Side-chain swaps in a nanobody against a DUF3889 protein

The surface this nanobody covers is made of beta strands and the helical segments beside them, and it offers exposed backbone along with a mixture of aromatic and charged side chains. It belongs to a DUF3889 domain-containing protein from Bacillaceae.

Target sequence: MMKKWISIISMTLIFLSVQPALAQQPDYQKFGRIATAVVKEDYTGEKLADYKYEGRKTLSGGQVQDSFTFEVVKGSKDIIVKVNVVHNPAKPTELNLSVIEVK

Starting nanobody: QVQLQESGGGLVQPGGSLRLSCAASGFTVSAEAMYWVRQAPEKGLEWVSTIMLDSDVIYYKDSVKGRFTVSRDNAKNTLYLQMNSLKPEDAAQYYCAKRIRFGGRSYLGNLSRGQGTQVTVSS

Predicted structure:
Amino acid sequence: MMKKWISIISMTLIFLSVQPALAQQPDYQKFGRIATAVVKEDYTGEKLADYKYEGRKTLSGGQVQDSFTFEVVKGSKDIIVKVNVVHNPAKPTELNLSVIEVK
Amino acid sequence: QVQLQESGGGLVQPGGSLRLSCAASGFTVSAEAMYWVRQAPEKGLEWVSTIMLDSDVIYYKDSVKGRFTVSRDNAKNTLYLQMNSLKPEDAAQYYCAKRIRFGGRSYLGNLSRGQGTQVTVSS
Repeated sequence: MMKKWISIISMTLIFLSVQPALAQQPDYQKFGRIATAVVKEDYTGEKLADYKYEGRKTLSGGQVQDSFTFEVVKGSKDIIVKVNVVHNPAKPTELNLSVIEVK
Repeated sequence: QVQLQESGGGLVQPGGSLRLSCAASGFTVSAEAMYWVRQAPEKGLEWVSTIMLDSDVIYYKDSVKGRFTVSRDNAKNTLYLQMNSLKPEDAAQYYCAKRIRFGGRSYLGNLSRGQGTQVTVSS
């Protein structure tokens, strides 16, 4: 009897503890694509040399913020651009962006 | 700990094809710009391609454009390089890479890469 309980608990714990880290990531790719398009347009003709997704921050009212950084090469200068995308996963038609040069 | 492991190299005839794989751990390949670079014997490191967040923004060295295709499998955290119409000049050790530090233009000196995989093209 006790071995059956231990087996059930062990299977449950193993299943819960073996969640793939990649499967728990926010679905940010759409917003990254939007951020990239904005940077490409705002810096028309310049090369995007680097990119990083900085993660998702939970806000009030069901909103989240996805943050992205880009390196833009403009002549001899490297420009770091941050794009913040605020959206509500439950209301996917609402989207707010900010674009900031940070270096 | 960030790790990159390249595989899929081998010996092919001119005009042949190979698919290289780059298994990543310690970070998410879709969350950073990723690079393919190569080094032929007695030559310096050469940039091959860059893939950004999405497959919509990919840059290729002119000599491989139309023959090489970069892709990602996010579920496997793996980067791929499909190489078609291989030429003797494509023979090299191939590496996938990410930047050690974000920013800067010296991408060849600022890369974290694996051990590489050898591509040999017999003439």

All structures and binding changes here are computed, not measured, and reflect how a structure prediction model rates each variant's interface. Residues are numbered sequentially along each chain, without an antibody numbering scheme.

The starting design uses all three binding loops. In CDR1, Ala31 and Ala33 form backbone-to-backbone hydrogen bonds with target Tyr53 and Tyr51, much as neighboring strands do in a sheet. In CDR2, Met52 lies along the same target strand and Asp54 forms a salt bridge with target Arg33. In CDR3, Arg99 pairs with target Glu71, while Phe102 rests across the strands.

The first variant combines A31D and E32Y in CDR1, and predicted binding is stronger. Asp31 keeps the backbone bond to target Tyr53, packs against that residue and adds a hydrogen bond to target Tyr28, which alanine's methyl group cannot do. Tyr32 lies against target Lys52, which the glutamate only grazed. Elsewhere, binder Tyr35 gains a hydrogen bond to target Asp50, and binder Gly104 loses its bond to target Glu71. The comparison cannot divide the credit between the swaps, and both are carried forward.

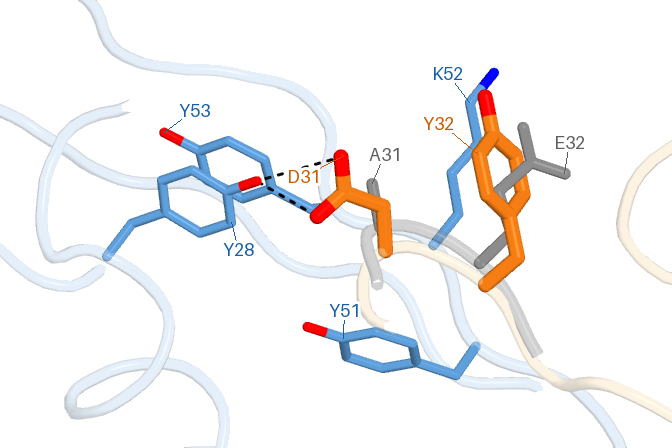
The A31D and E32Y swaps, with old side chains in gray, new ones in orange and target Tyr28, Tyr51, Lys52 and Tyr53 in blue. Here and below, any dashes link polar atoms that lie close in one sampled model; some don't hold up in repeat predictions, and the text doesn't count them.

With F102W in CDR3, predicted binding is weaker than for the best design so far. Phe102 covers a patch formed by target Asp50 to Lys52, Thr69 to Glu71, and Ile80. Tryptophan is also aromatic, but its larger ring system may not fit there. The model cannot place this variant reliably, so that reading is an inference. Phenylalanine stays.

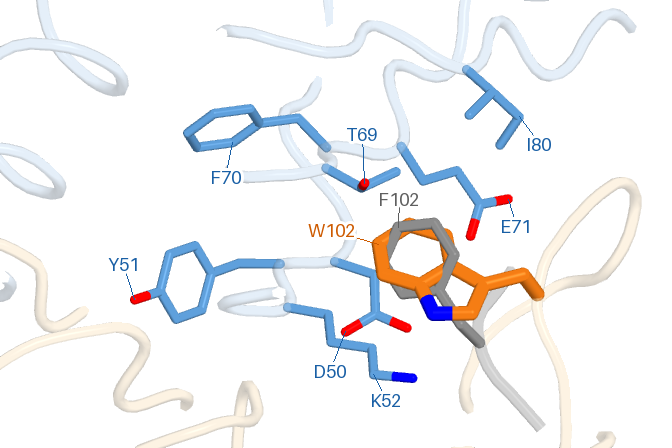
F102W beside target Asp50 to Lys52, Thr69 to Glu71, and Ile80.

Pairing A33E in CDR1 with Y59F in CDR2 makes predicted binding much weaker, and no dependable pose emerges. Ala33 sits against target Asp50 and Tyr51, where a glutamate would bring both bulk and a negative charge next to an aspartate. Tyr59 packs against target Lys47 and Leu48 and hydrogen bonds to the Leu48 backbone, but phenylalanine has no hydroxyl to offer. Either swap could be responsible, and neither is kept.

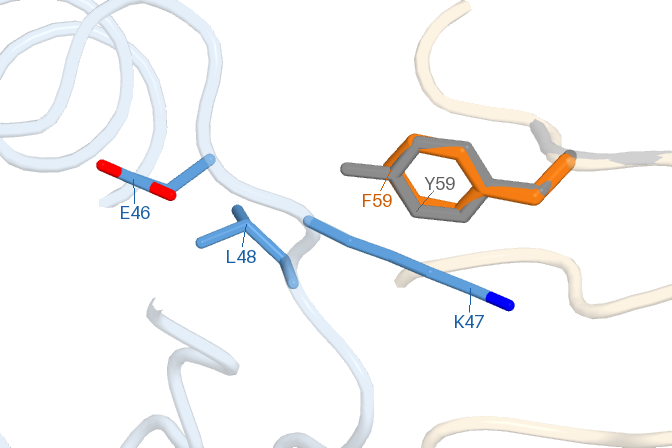
Y59F laid onto the earlier design's pose, near target Glu46, Lys47 and Leu48.

The next variant carries L53N in CDR2 and F102R in CDR3, and it is predicted to bind far more weakly. Leu53 had touched target Gly32, Thr36 and Tyr51, and Phe102 had covered its patch on the strands. Both swaps replace a nonpolar side chain with a polar one, and the arginine would also bring positive charge near target Lys52. With the new pose uncertain, their separate effects are unknown. Both are dropped.

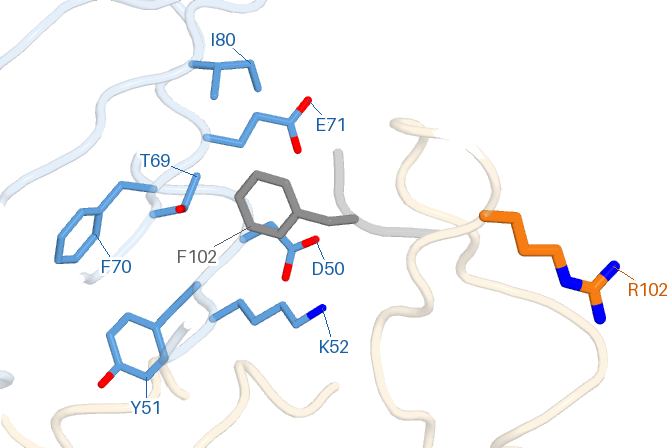
F102R laid onto the earlier design's pose, among target residues including Asp50, Lys52 and Glu71.

Making R99L and F102V together in CDR3 also gives much weaker predicted binding. In the best design so far, Arg99 forms salt bridges with target Asp50 and Glu71. Leucine cannot pair with these acids, and valine is probably too short to span the surface under Phe102. The variant has no trustworthy structure in which to check either idea, and it is set aside.

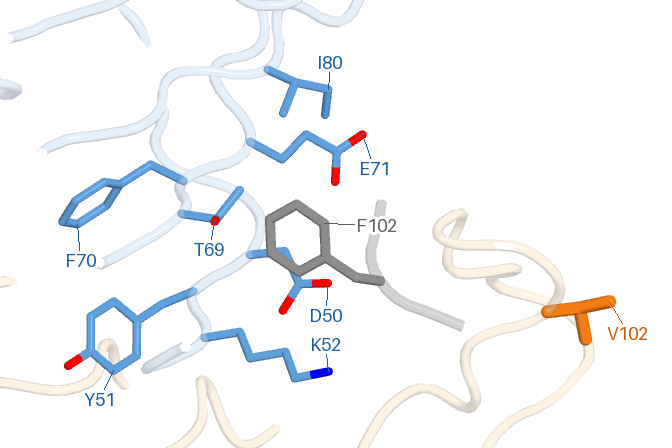
F102V laid onto the earlier design's pose, facing target residues including Tyr51, Thr69 and Ile80.

When R99Y is made alone, predicted binding is again far weaker, and the model settles on no clear arrangement. This time the loss belongs to a single position. Tyrosine is large and can form hydrogen bonds, but it is neutral and less flexible than arginine. Target Asp50 and Glu71 therefore seem to favor a positive charge on a long, adaptable side chain, and Arg99 remains.

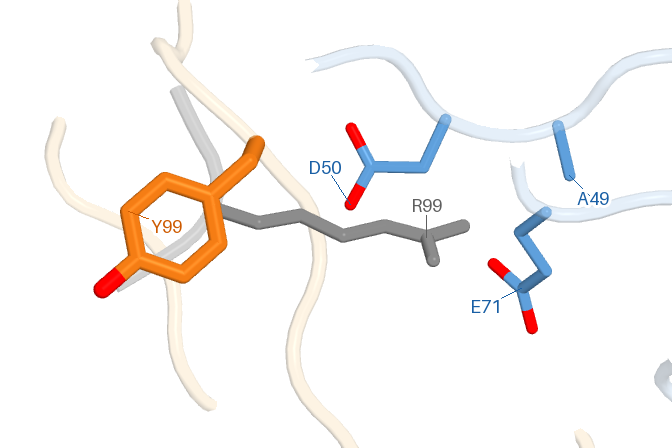
R99Y laid onto the earlier design's pose, near target Ala49, Asp50 and Glu71.

Combining R99M with F102N leaves predicted binding much weaker. Methionine retains some of arginine's reach but lacks the charge for its salt bridges, while asparagine puts a small polar amide where a broad ring met the target. Both losses plausibly matter, although the new contacts cannot be modelled with confidence. The best design so far is unchanged.

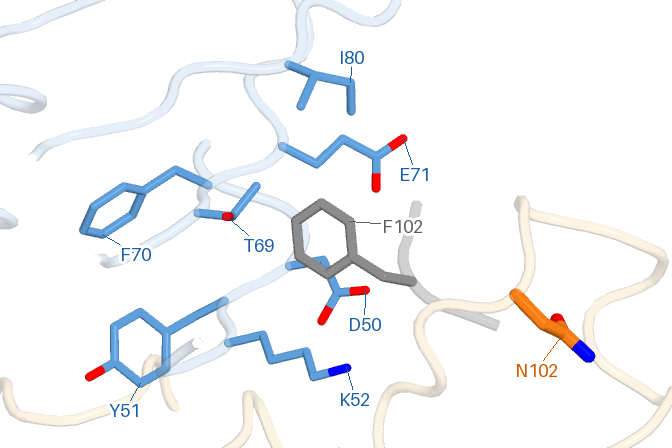
F102N laid onto the earlier design's pose, with target residues including Asp50, Phe70 and Glu71.

Back in CDR1, D31L weakens predicted binding. Leucine preserves the backbone bond to target Tyr53 and packs against both Tyr28 and Tyr53, but the hydrogen bond to Tyr28 is gone. Nonpolar contact with these target rings apparently does not make up for that polar link, so Asp31 is retained.

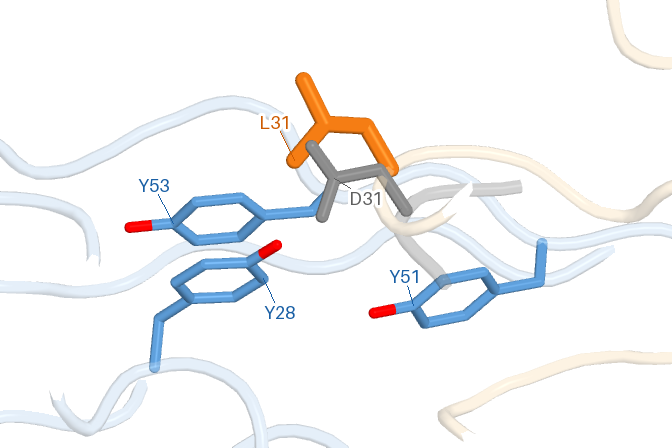
D31L with target Tyr28, Tyr51 and Tyr53.

For D31T together with F102P, predicted binding is far weaker, and the pose is unresolved. Threonine can form hydrogen bonds but may not reach target Tyr28 as aspartate does. Proline removes the aromatic ring from the target strands and restricts the CDR3 backbone, which could reshape the loop. The two effects cannot be separated, and neither swap goes forward.

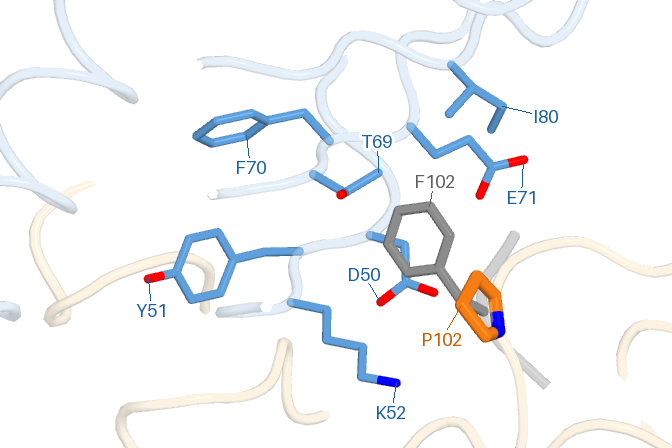
F102P laid onto the earlier design's pose, over target residues including Tyr51, Lys52 and Thr69.

The CDR1 swap Y32I leaves predicted binding about the same. Tyrosine packs against target Lys52, whereas isoleucine only brushes Tyr51 and Lys52, so that packing seems to contribute little. This hints that the earlier gain came from Asp31 or from removing Glu32, more than from the tyrosine ring itself. Tyr32 stays in place.

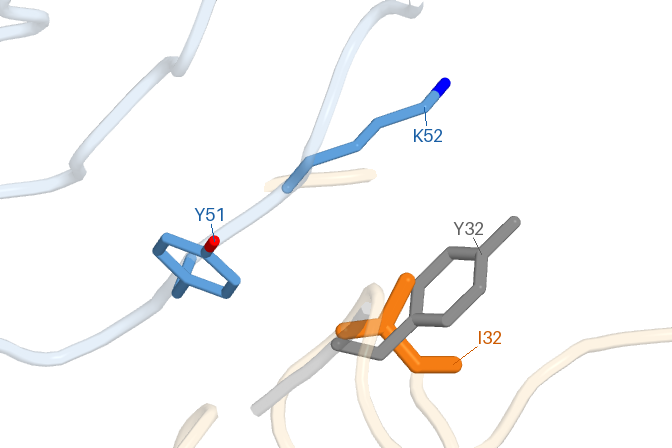
Y32I next to target Tyr51 and Lys52.

G103S, in CDR3, gives weaker predicted binding. The glycine backbone hydrogen bonds to target Asp50; serine loses this bond and makes only glancing contact with target Glu71. Binder Tyr35 also loses its bond to Asp50. New backbone bonds appear from binder Gly104 to target Glu71 and from binder Arg105 to target Asp78, which suggests that the loop shifts into a less useful arrangement. Glycine is kept.

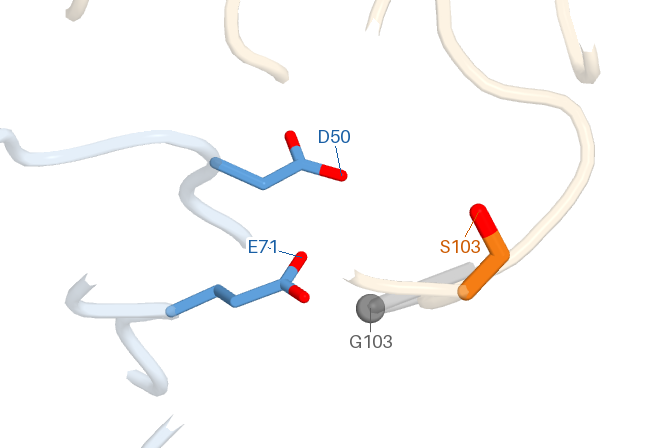
G103S near target Asp50 and Glu71.

A variant with only F102L is predicted to bind more weakly. Leucine still touches target Asp50 and Thr69, but no longer packs against Tyr51, Lys52, Phe70, Glu71 or Ile80. Since tryptophan also falls short, being hydrophobic does not seem to be enough here. The patch appears to suit the size and flat shape of phenylalanine, which remains.

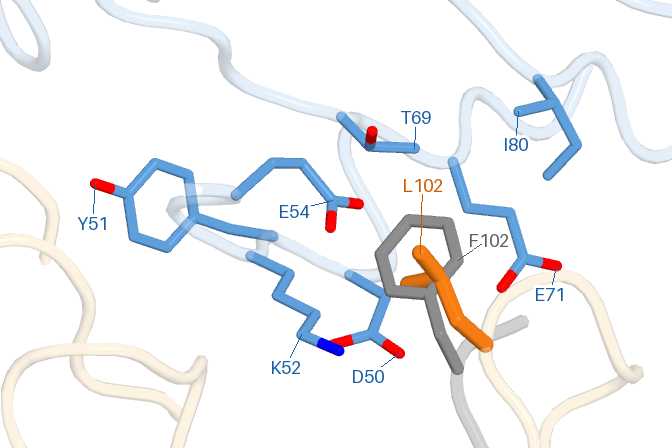
F102L among target residues including Asp50, Lys52, Thr69 and Ile80.

With Y35F in CDR1 and T50V in CDR2, predicted binding becomes much weaker, and the nanobody's placement is uncertain. Each swap removes a hydroxyl. Tyr35 had hydrogen bonded to target Asp50 and the backbone of target Ala49, making it the more obvious suspect. Binder Thr50 has no consistent target contact, but it could support the nanobody's own structure and cannot be ruled out. Both swaps are discarded.

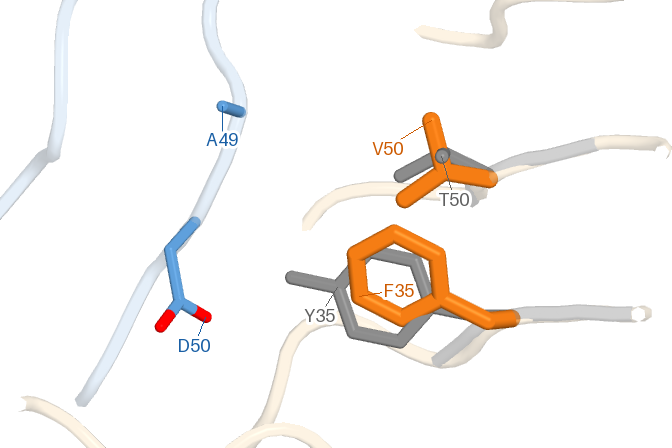
Y35F and T50V laid onto the earlier design's pose, with target Ala49 and Asp50.

S30Y in CDR1 strengthens predicted binding. Although Ser30 bonded to target Tyr28 in the starting design, in the best design so far it merely skims target Gln29 and Tyr51. Tyrosine packs against Gln29, probably because its ring spans a gap to the helix that serine leaves open. Tyr30 is carried forward alongside Asp31 and Tyr32.

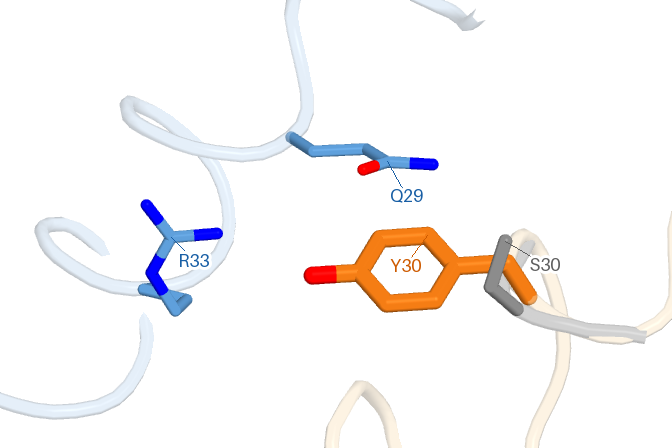
S30Y beside target Gln29 and Arg33.

On this new background, G103L makes predicted binding weaker. Leucine reaches target Ile80, and binder Tyr30 gains a hydrogen bond to the backbone of target Gln29. As with serine, however, the backbone bond from position 103 to target Asp50 disappears. The added contacts seem not to repay that loss, and the swap is dropped.

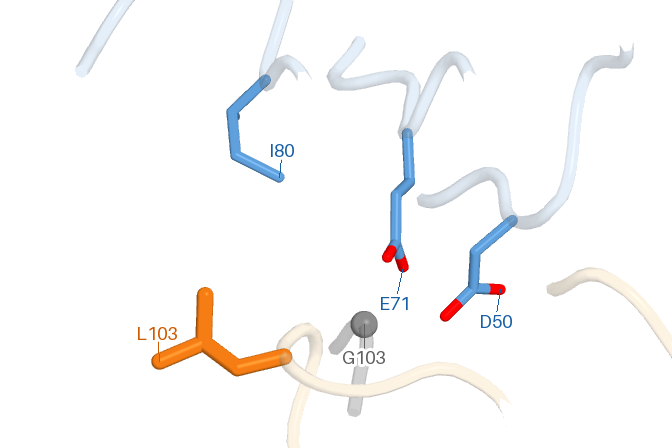
G103L with target Asp50, Glu71 and Ile80.

The neighboring CDR2 swaps M52L and L53G give much stronger predicted binding. Leu52 keeps methionine's contacts with target Leu48, Asp50 and Tyr51, though not Ala49. Gly53 gives up the packing against target Gly32 and Thr36 and hardly meets Tyr51. Further along the loop, binder Asp54 now packs against target Gln29 and binder Ser55 against target Thr36. Meanwhile, binder Asp56 loses contact with target Arg33 and Lys40, and binder Val57 with target Leu48.

These contacts alone do not explain so large a gain. Glycine may let the loop settle more comfortably against the helix, but neither swap is tested alone. Both enter the best design so far.

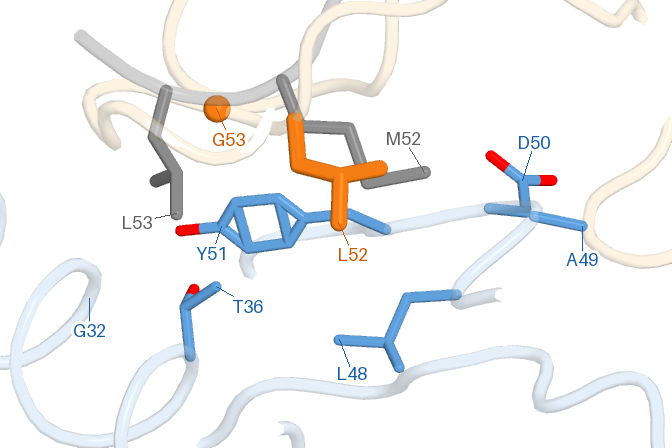
M52L and L53G with target Gly32, Thr36 and Leu48 to Tyr51.

Adding G103I to that design results in weaker predicted binding. Like leucine, isoleucine lies against target Ile80 and forfeits the backbone bond to target Asp50. Binder Asp54 gains packing against target Arg33, but Phe102 loses its contact with target Glu71. Serine, leucine and isoleucine all break the same backbone bond, which suggests that it depends on a loop shape most easily adopted by glycine. Gly103 stays.

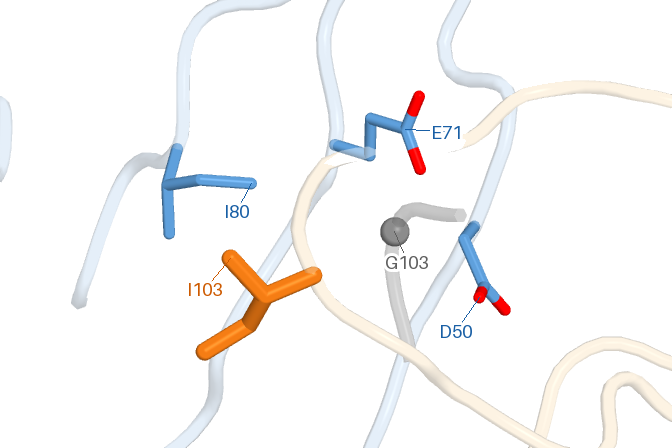
G103I beside target Asp50, Glu71 and Ile80.

The best design overall carries S30Y, A31D, E32Y, M52L and L53G. Its predicted binding is much stronger than that of the starting design, and its interface is modelled with confidence.

Final nanobody: QVQLQESGGGLVQPGGSLRLSCAASGFTVYDYAMYWVRQAPEKGLEWVSTILGDSDVIYYKDSVKGRFTVSRDNAKNTLYLQMNSLKPEDAAQYYCAKRIRFGGRSYLGNLSRGQGTQVTVSS

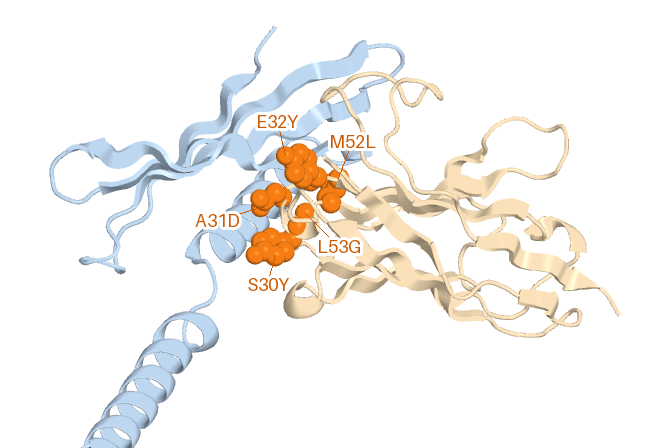
The whole final complex, with the target in pale blue, the nanobody in pale orange and side chains that differ from the start as orange spheres.

The predictions favor a binder that follows the target strand from Lys47 to Tyr53 and gives target Asp50 polar partners. In the best design, the backbones of binder Asp31 and Ala33 pair with that strand, while Tyr35 and Tyr59 add hydrogen bonds along it. Toward the helical side, the favored residues are a tyrosine at binder position 30 for packing and an aspartate at 31 to bond with target Tyr28. CDR2 does best with Leu52 and Gly53 as a pair, with Asp54 meeting target Arg33. CDR3 is best served by a positive arginine at 99 near target Glu71, a flat phenylalanine at 102 and a glycine at 103. Position 32 accepts either tyrosine or isoleucine.

The same predictions argue against removing the charge at 99, making 102 larger or smaller, adding a side chain at 103, or trading the hydrogen bond at 31 for nonpolar packing. A bulky acid at 33 and the loss of the hydroxyls at 35 and 59 also look unfavorable, though that evidence comes only from paired swaps.